# Fitting a minibinder to a helix of GreA

A phenylalanine stands out from a helix rich in glutamate, lysine and arginine, an oily ring in charged surroundings. It belongs to our target, the bacterial transcription elongation factor GreA.

Target sequence: MPRHIPLKNTMADDLQNDDNTTDIDEDQTLVTKEGLRKLKEELDYLKKVRRQEVAQRLKEAISYGDLSENSEYEEAKNEQAFVEGRILELERKIKNAKIISEKKIDMKIGKEVEIGSTVTVRNKTERGDPEVYTIVGSTEADPIERKISNESPIGKSFLGKKKGDTTTIETPAGSMRYEILKVA

Starting binder, 89 residues: GVDMEKVEKVFKLVILFEAGGYPAALEEYRKGRKEPAGIGYFLYGLAENLPTLEERIKRVEEFEPNEEKKKMMIEALKLYEEYEKKKNQ

All structures and binding effects described here come from computation, and none is a laboratory measurement. Each trial alters the binder and is compared with the incumbent, the best design so far.

## Trial 1

Problem: Binder I39, in helix 3, rests on target A81, while loop residue E64 grazes target K77. What do I39V and E64T do together?

Solution: The predicted effect is strongly negative, and the binder has no reliable placement. Valine may be too short to cover A81, and threonine gives up a charge opposite to the lysine's, but the two effects cannot be separated.

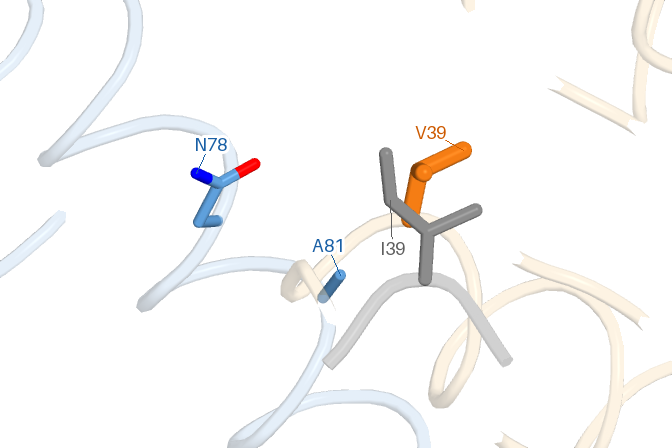
I39V overlaid on the incumbent's pose near target N78 and A81, with the old side chain gray, the new one orange and target residues blue. Each close-up shows one of several predicted models, with close polar atoms joined by dashes; the text goes by what most predictions agree on, which may be fewer bonds.

## Trial 2

Problem: Binder Y41, in helix 3, lies across target F82, G85, R86 and E89, hydrogen bonding to E89. How does Y41D fare?

Solution: It comes out far behind in the prediction, with no dependable pose. Glycine leaves room on a helix surface for a flat ring. Aspartate probably cannot fill that room, and it brings negative charge toward E89.

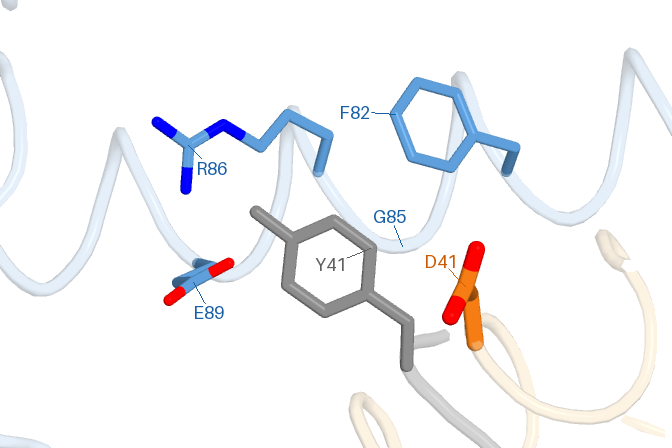
Y41D with target F82, G85, R86 and E89.

## Trial 3

Problem: Binder F63, in helix 4, contacts target K77, Q80 and A81, and makes a backbone hydrogen bond with K77. Loop residue P65 brushes target Y73 and K77. What follows from F63L with P65A?

Solution: The pair is computed to be highly unfavorable, leaving the docking uncertain. Leucine remains oily but lacks a flat face, and alanine may loosen the loop. Either could be responsible.

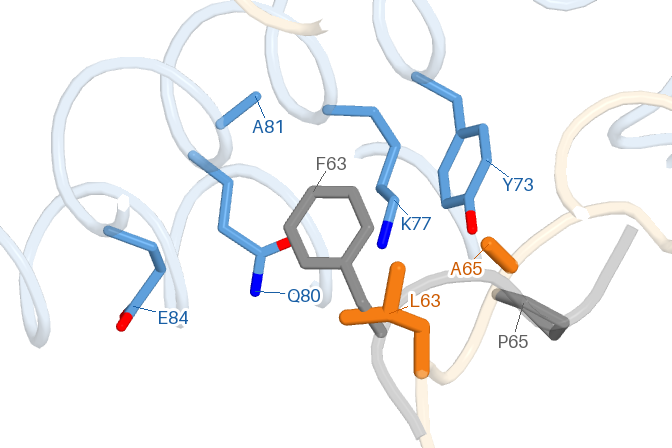
F63L and P65A overlaid on the incumbent's pose near target Y73, K77, Q80, A81 and E84.

## Trial 4

Problem: F63Y adds a hydroxyl to the binder ring that sits against target K77, Q80 and A81. What does it do?

Solution: The calculation heavily disfavors it and finds no trustworthy pose. This lone change shows that being aromatic is not enough. The ring's tip may lack room or a partner for a polar group.

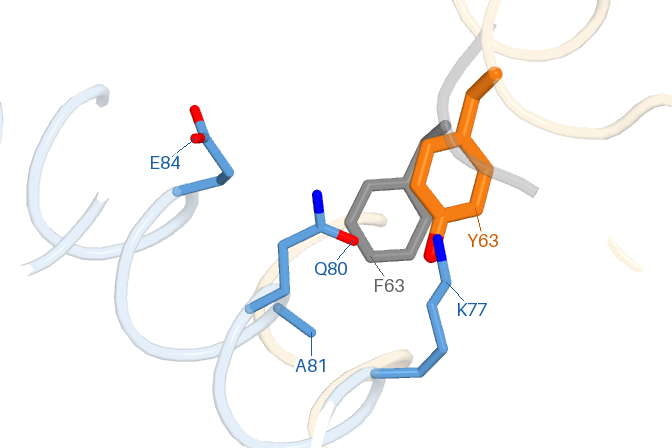
F63Y overlaid on the incumbent's pose near target K77, Q80, A81 and E84.

## Trial 5

Problem: Binder G21 is a loop residue without lasting target contact, and F63 meets target K77, Q80 and A81. What about G21D with F63H?

Solution: The predicted effect is sharply negative, and no convincing complex forms. Histidine's smaller, polar ring may suit this patch poorly, though replacing a glycine could also strain the loop.

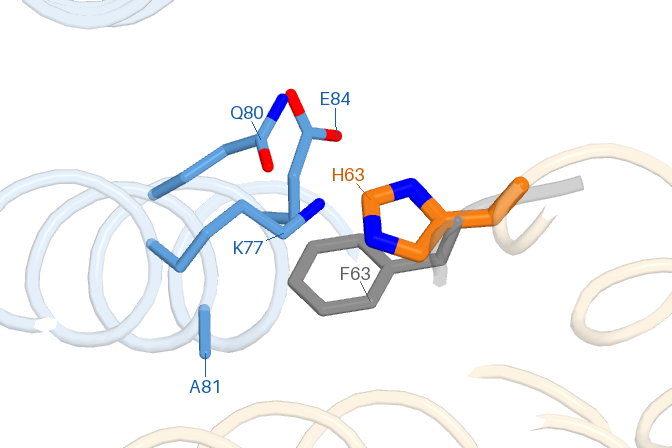
F63H overlaid on the incumbent's pose near target K77, Q80, A81 and E84.

## Trial 6

Problem: Binder A19, in helix 1, skims target I154 and I169, and P65 skims target Y73 and K77. How do A19L and P65M compare?

Solution: They come out far behind in the prediction, with the binder's position unresolved. Crowding by leucine or a more mobile loop is possible, but such faint original contacts explain little.

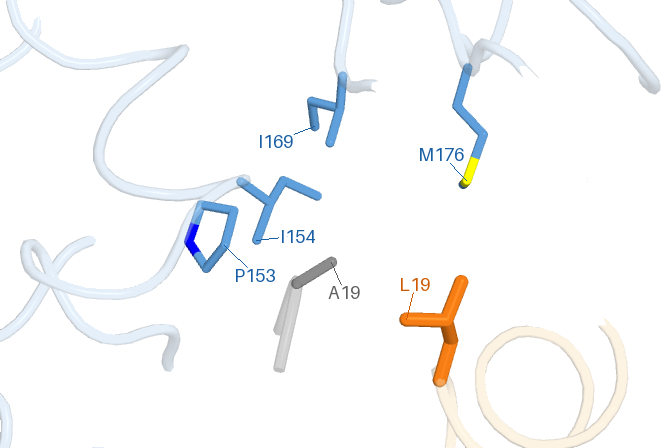
A19L overlaid on the incumbent's pose near target P153, I154, I169 and M176.

## Trial 7

Problem: Y41R puts a positive charge where the binder's tyrosine covers target F82, G85 and R86 and bonds to E89. What is the result?

Solution: It is computed to be very unfavorable, and no pose is reliable. Arginine could pair with E89, but it would also approach R86. With both charges disfavored here, the ring's shape probably matters more than charge pairing.

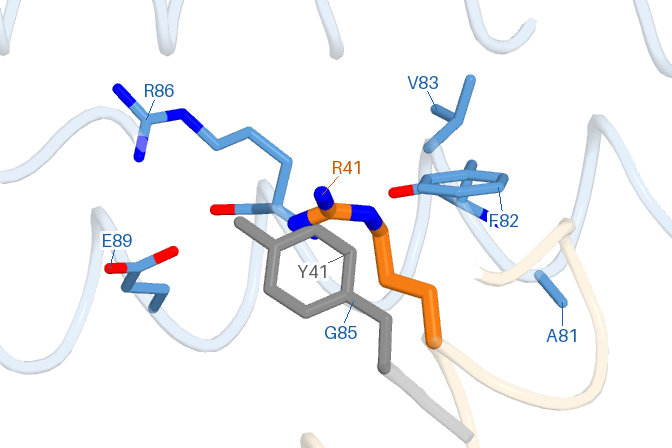
Y41R overlaid on the incumbent's pose near target F82, G85, R86 and E89.

## Trial 8

Problem: Binder N49, in helix 3, touches target L88 and R92 and hydrogen bonds to the L88 backbone. E64 lightly meets target K77. Where do N49D and E64I lead?

Solution: The calculation strongly disfavors them, and the docking becomes uncertain. Unlike asparagine, aspartate cannot donate a hydrogen bond to a backbone carbonyl. That is a plausible cause, although E64I may contribute.

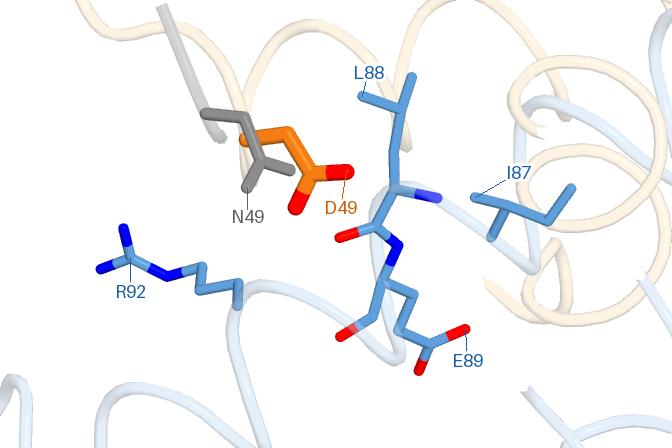
N49D overlaid on the incumbent's pose near target I87, L88, E89 and R92.

## Trial 9

Problem: Binder Y22, in helix 2, leans on target F82 and P143, and L46, in helix 3, on target L88. What happens with Y22R and L46D?

Solution: The predicted effect is deeply negative, with no settled pose. Both changes put charges against nonpolar partners, probably at a cost in lost contact with water. Their separate shares are unknown.

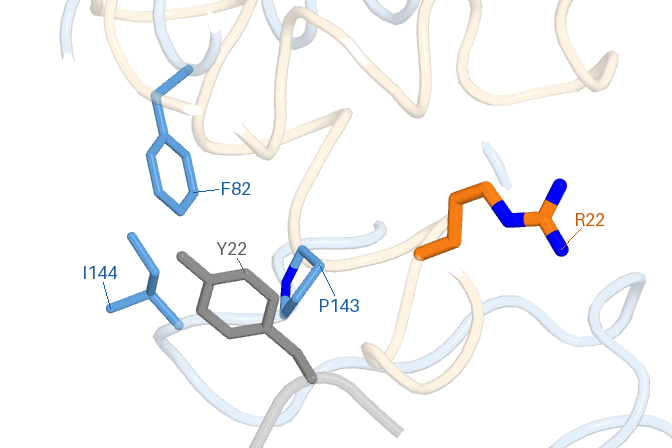
Y22R overlaid on the incumbent's pose near target F82, P143 and I144.

## Trial 10

Problem: Binder P23, in helix 2, touches target R146, while F63 lies on target K77, Q80 and A81. How does P23W with F63N perform?

Solution: This variant falls far behind in the prediction and cannot be placed reliably. Asparagine likely supplies too little nonpolar surface at 63, but the bulky tryptophan is not tested alone.

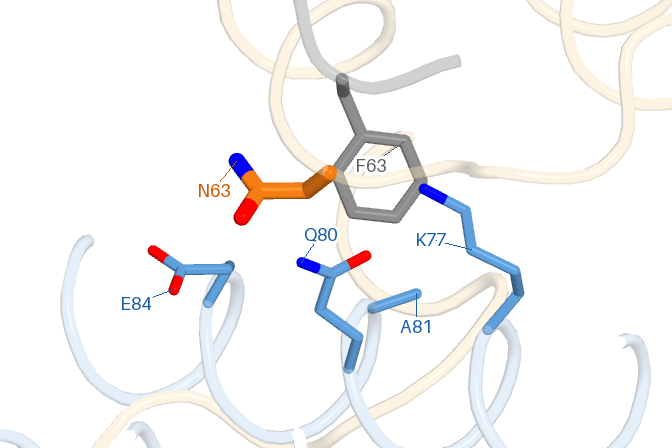
F63N overlaid on the incumbent's pose near target K77, Q80, A81 and E84.

## Trial 11

Problem: Binder L46 meets target L88, leucine against leucine. What does L46A do by itself?

Solution: It is computed to be strongly unfavorable, with no credible docking. Alanine suits a helix and adds no charge, so lost nonpolar bulk is the likely cause, whether against L88 or within the binder.

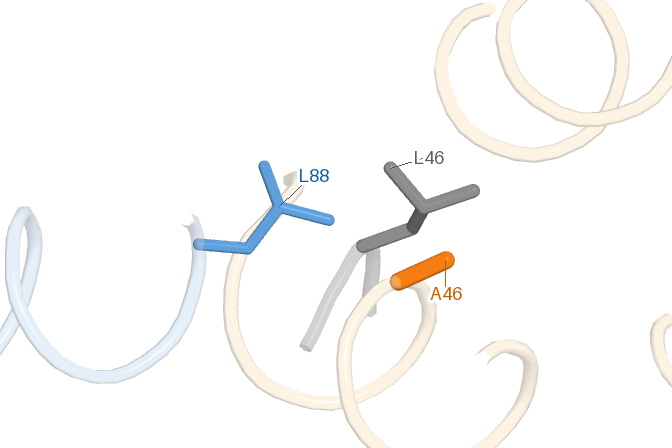
L46A with target L88.

## Trial 12

Problem: In helix 3, binder I39 touches target A81, and F42 spans target A81, E84, G85 and L88. What comes of I39L with F42I?

Solution: The calculation disfavors the pair by a wide margin and yields no firm pose. Both positions stay hydrophobic, which points to shape. Isoleucine may not cover what the ring does, though I39L could share the blame.

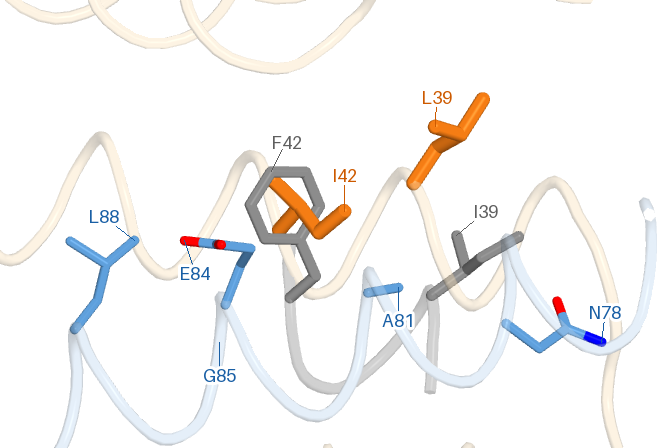
F42I and I39L with target N78, A81, E84, G85 and L88.

## Trial 13

Problem: Binder P23 sits against target R146. What is the effect of P23E alone?

Solution: The predicted effect is strongly positive, and P23E enters the incumbent. A salt bridge to R146 is a tempting explanation, but E23 makes no lasting target contact. Instead the binder shifts, and its Y22 gains contact with target R86. Removing proline may let helix 2 settle differently, although the contacts do not establish why.

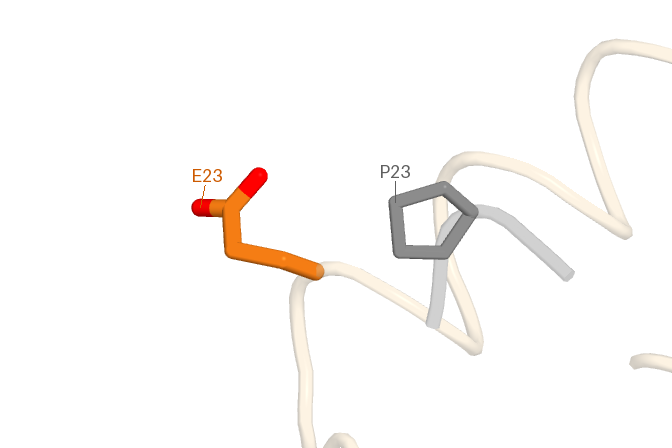
P23E, with the old binder overlaid on the new pose and no target residue near enough to draw.

## Trial 14

Problem: Binder F63 contacts target K77, Q80 and A81, and K69, in helix 5, forms a salt bridge with target E74. How do F63L and K69Q fare?

Solution: They come out far behind in the prediction. In a shifted pose, L63 touches target E84 instead, the backbone bond to K77 is gone, and Q69 only grazes K77. Binder E64 gains a salt bridge to K77, apparently too little to offset the losses at both positions.

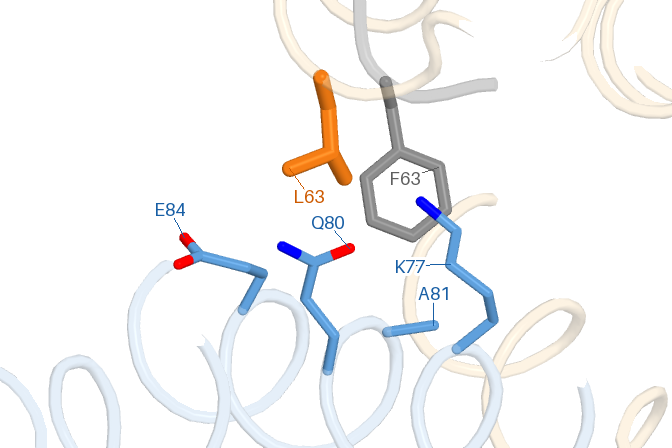
F63L with target K77, Q80, A81 and E84.

## Trial 15

Problem: Binder E35, in helix 3, touches target N78 and lies near the like charge of target E74. Y41 covers target F82, G85, R86 and E89. What do E35P and Y41H bring?

Solution: The pair is computed to be highly unfavorable. P35 has no steady contact, and H41 keeps only F82. As the binder moves, its Y22 loses target R86, Y29 loses F82, and E48 loses its salt bridge to R92. New contacts, from binder K6, N49 and F63 to target E89, R92 and E84 respectively, do not compensate. The smaller ring probably costs more than relieving the repulsion gains, though proline may also disturb the helix.

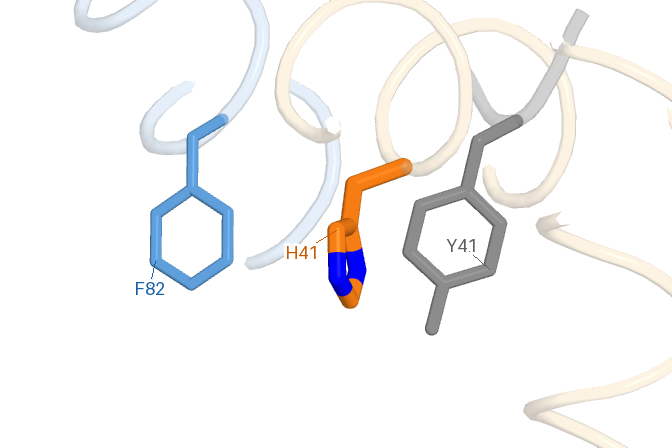
Y41H beside target F82, with the old binder overlaid on the new pose.

## Trial 16

Problem: Binder Y22 now rests on target F82 and R86, while G45, in helix 3, only skims target L88. What about Y22H with G45F?

Solution: The calculation strongly disfavors them. F45 does reach target L88 and E89, and binder F63 gains E84. However, the pose moves, H22 merely brushes E89, and binder Y41 stops pressing against E89. The added ring may displace its neighbors, or histidine may hold F82 poorly.

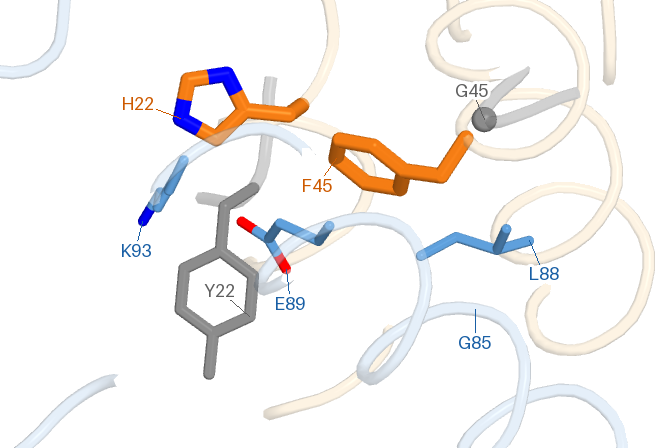
Y22H and G45F near target G85, L88, E89 and K93, with the old binder overlaid on the new pose.

## Trial 17

Problem: In helix 3, binder P36 has no lasting target contact, and E48 forms a salt bridge with target R92. What follows from P36L with E48M?

Solution: The pair comes out ahead in the prediction, and both changes join the incumbent. The pose shifts, and M48 trades the salt bridge for a backbone hydrogen bond with R92, while L36 remains without steady contact. Leucine may steady the helix, and an exposed salt bridge may be worth little, but neither change can be credited alone.

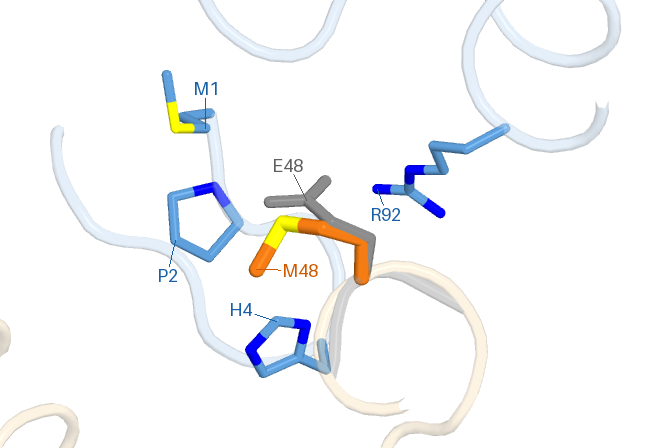
E48M near target M1, P2, H4 and R92, with the old binder overlaid on the new pose.

## Trial 18

Problem: Binder K87, in helix 5, makes no steady contact with the target. What does K87Y do?

Solution: The predicted effect is about neutral, so the incumbent stays. The pose shifts, and Y87 just grazes target T118, probably too lightly to matter.

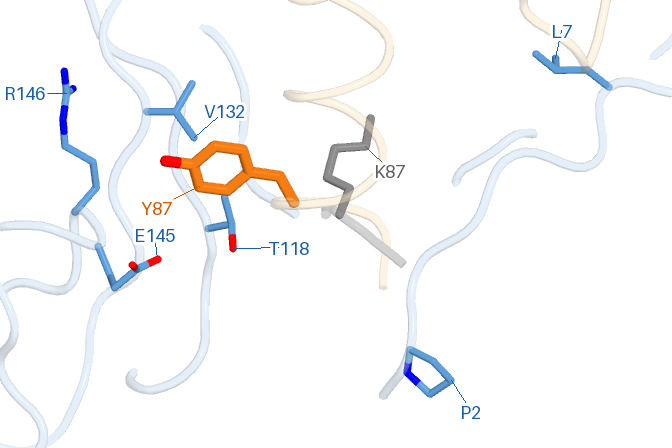
K87Y with target P2, L7, T118, V132, E145 and R146.

## What GreA asks of a binder

The best design is that of trial 17, carrying P23E, P36L and E48M. It is far ahead of the start in the prediction, with a confidently modelled interface.

Final sequence: GVDMEKVEKVFKLVILFEAGGYEAALEEYRKGRKELAGIGYFLYGLAMNLPTLEERIKRVEEFEPNEEKKKMMIEALKLYEEYEKKKNQ

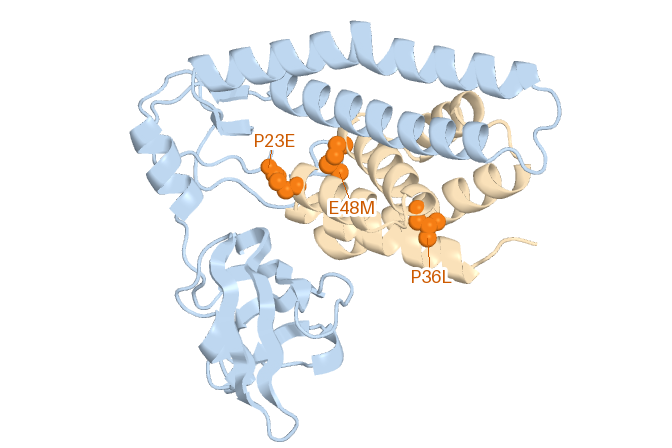
The final complex, with the target pale blue, the binder pale orange and the side chains changed from the start as orange spheres.

The predictions favor covering the target helix from E74 to R92. Its exposed F82 gathers binder Y22, A25, L26, Y29 and Y41, while the starting contacts around target P143, P153 and P172 drop away. Binder Y29 and K34 also meet target N78, and Y44 meets E89.

Single changes give the firmest guidance: the calculation favors tyrosine at binder 41 over G85 and E89, leucine at 46 against L88, and phenylalanine at 63 against K77, Q80 and A81. Paired changes suggest, less surely, keeping Y22, I39, F42, the N49 amide bonded to the target's L88 backbone, and K69 opposite target E74.

The predictions disfavor a charge at 41, a short side chain at 46 and even an added hydroxyl at 63. They favor leaving those contacts intact, with glutamate replacing proline at 23 and, as a pair, leucine at 36 and methionine at 48.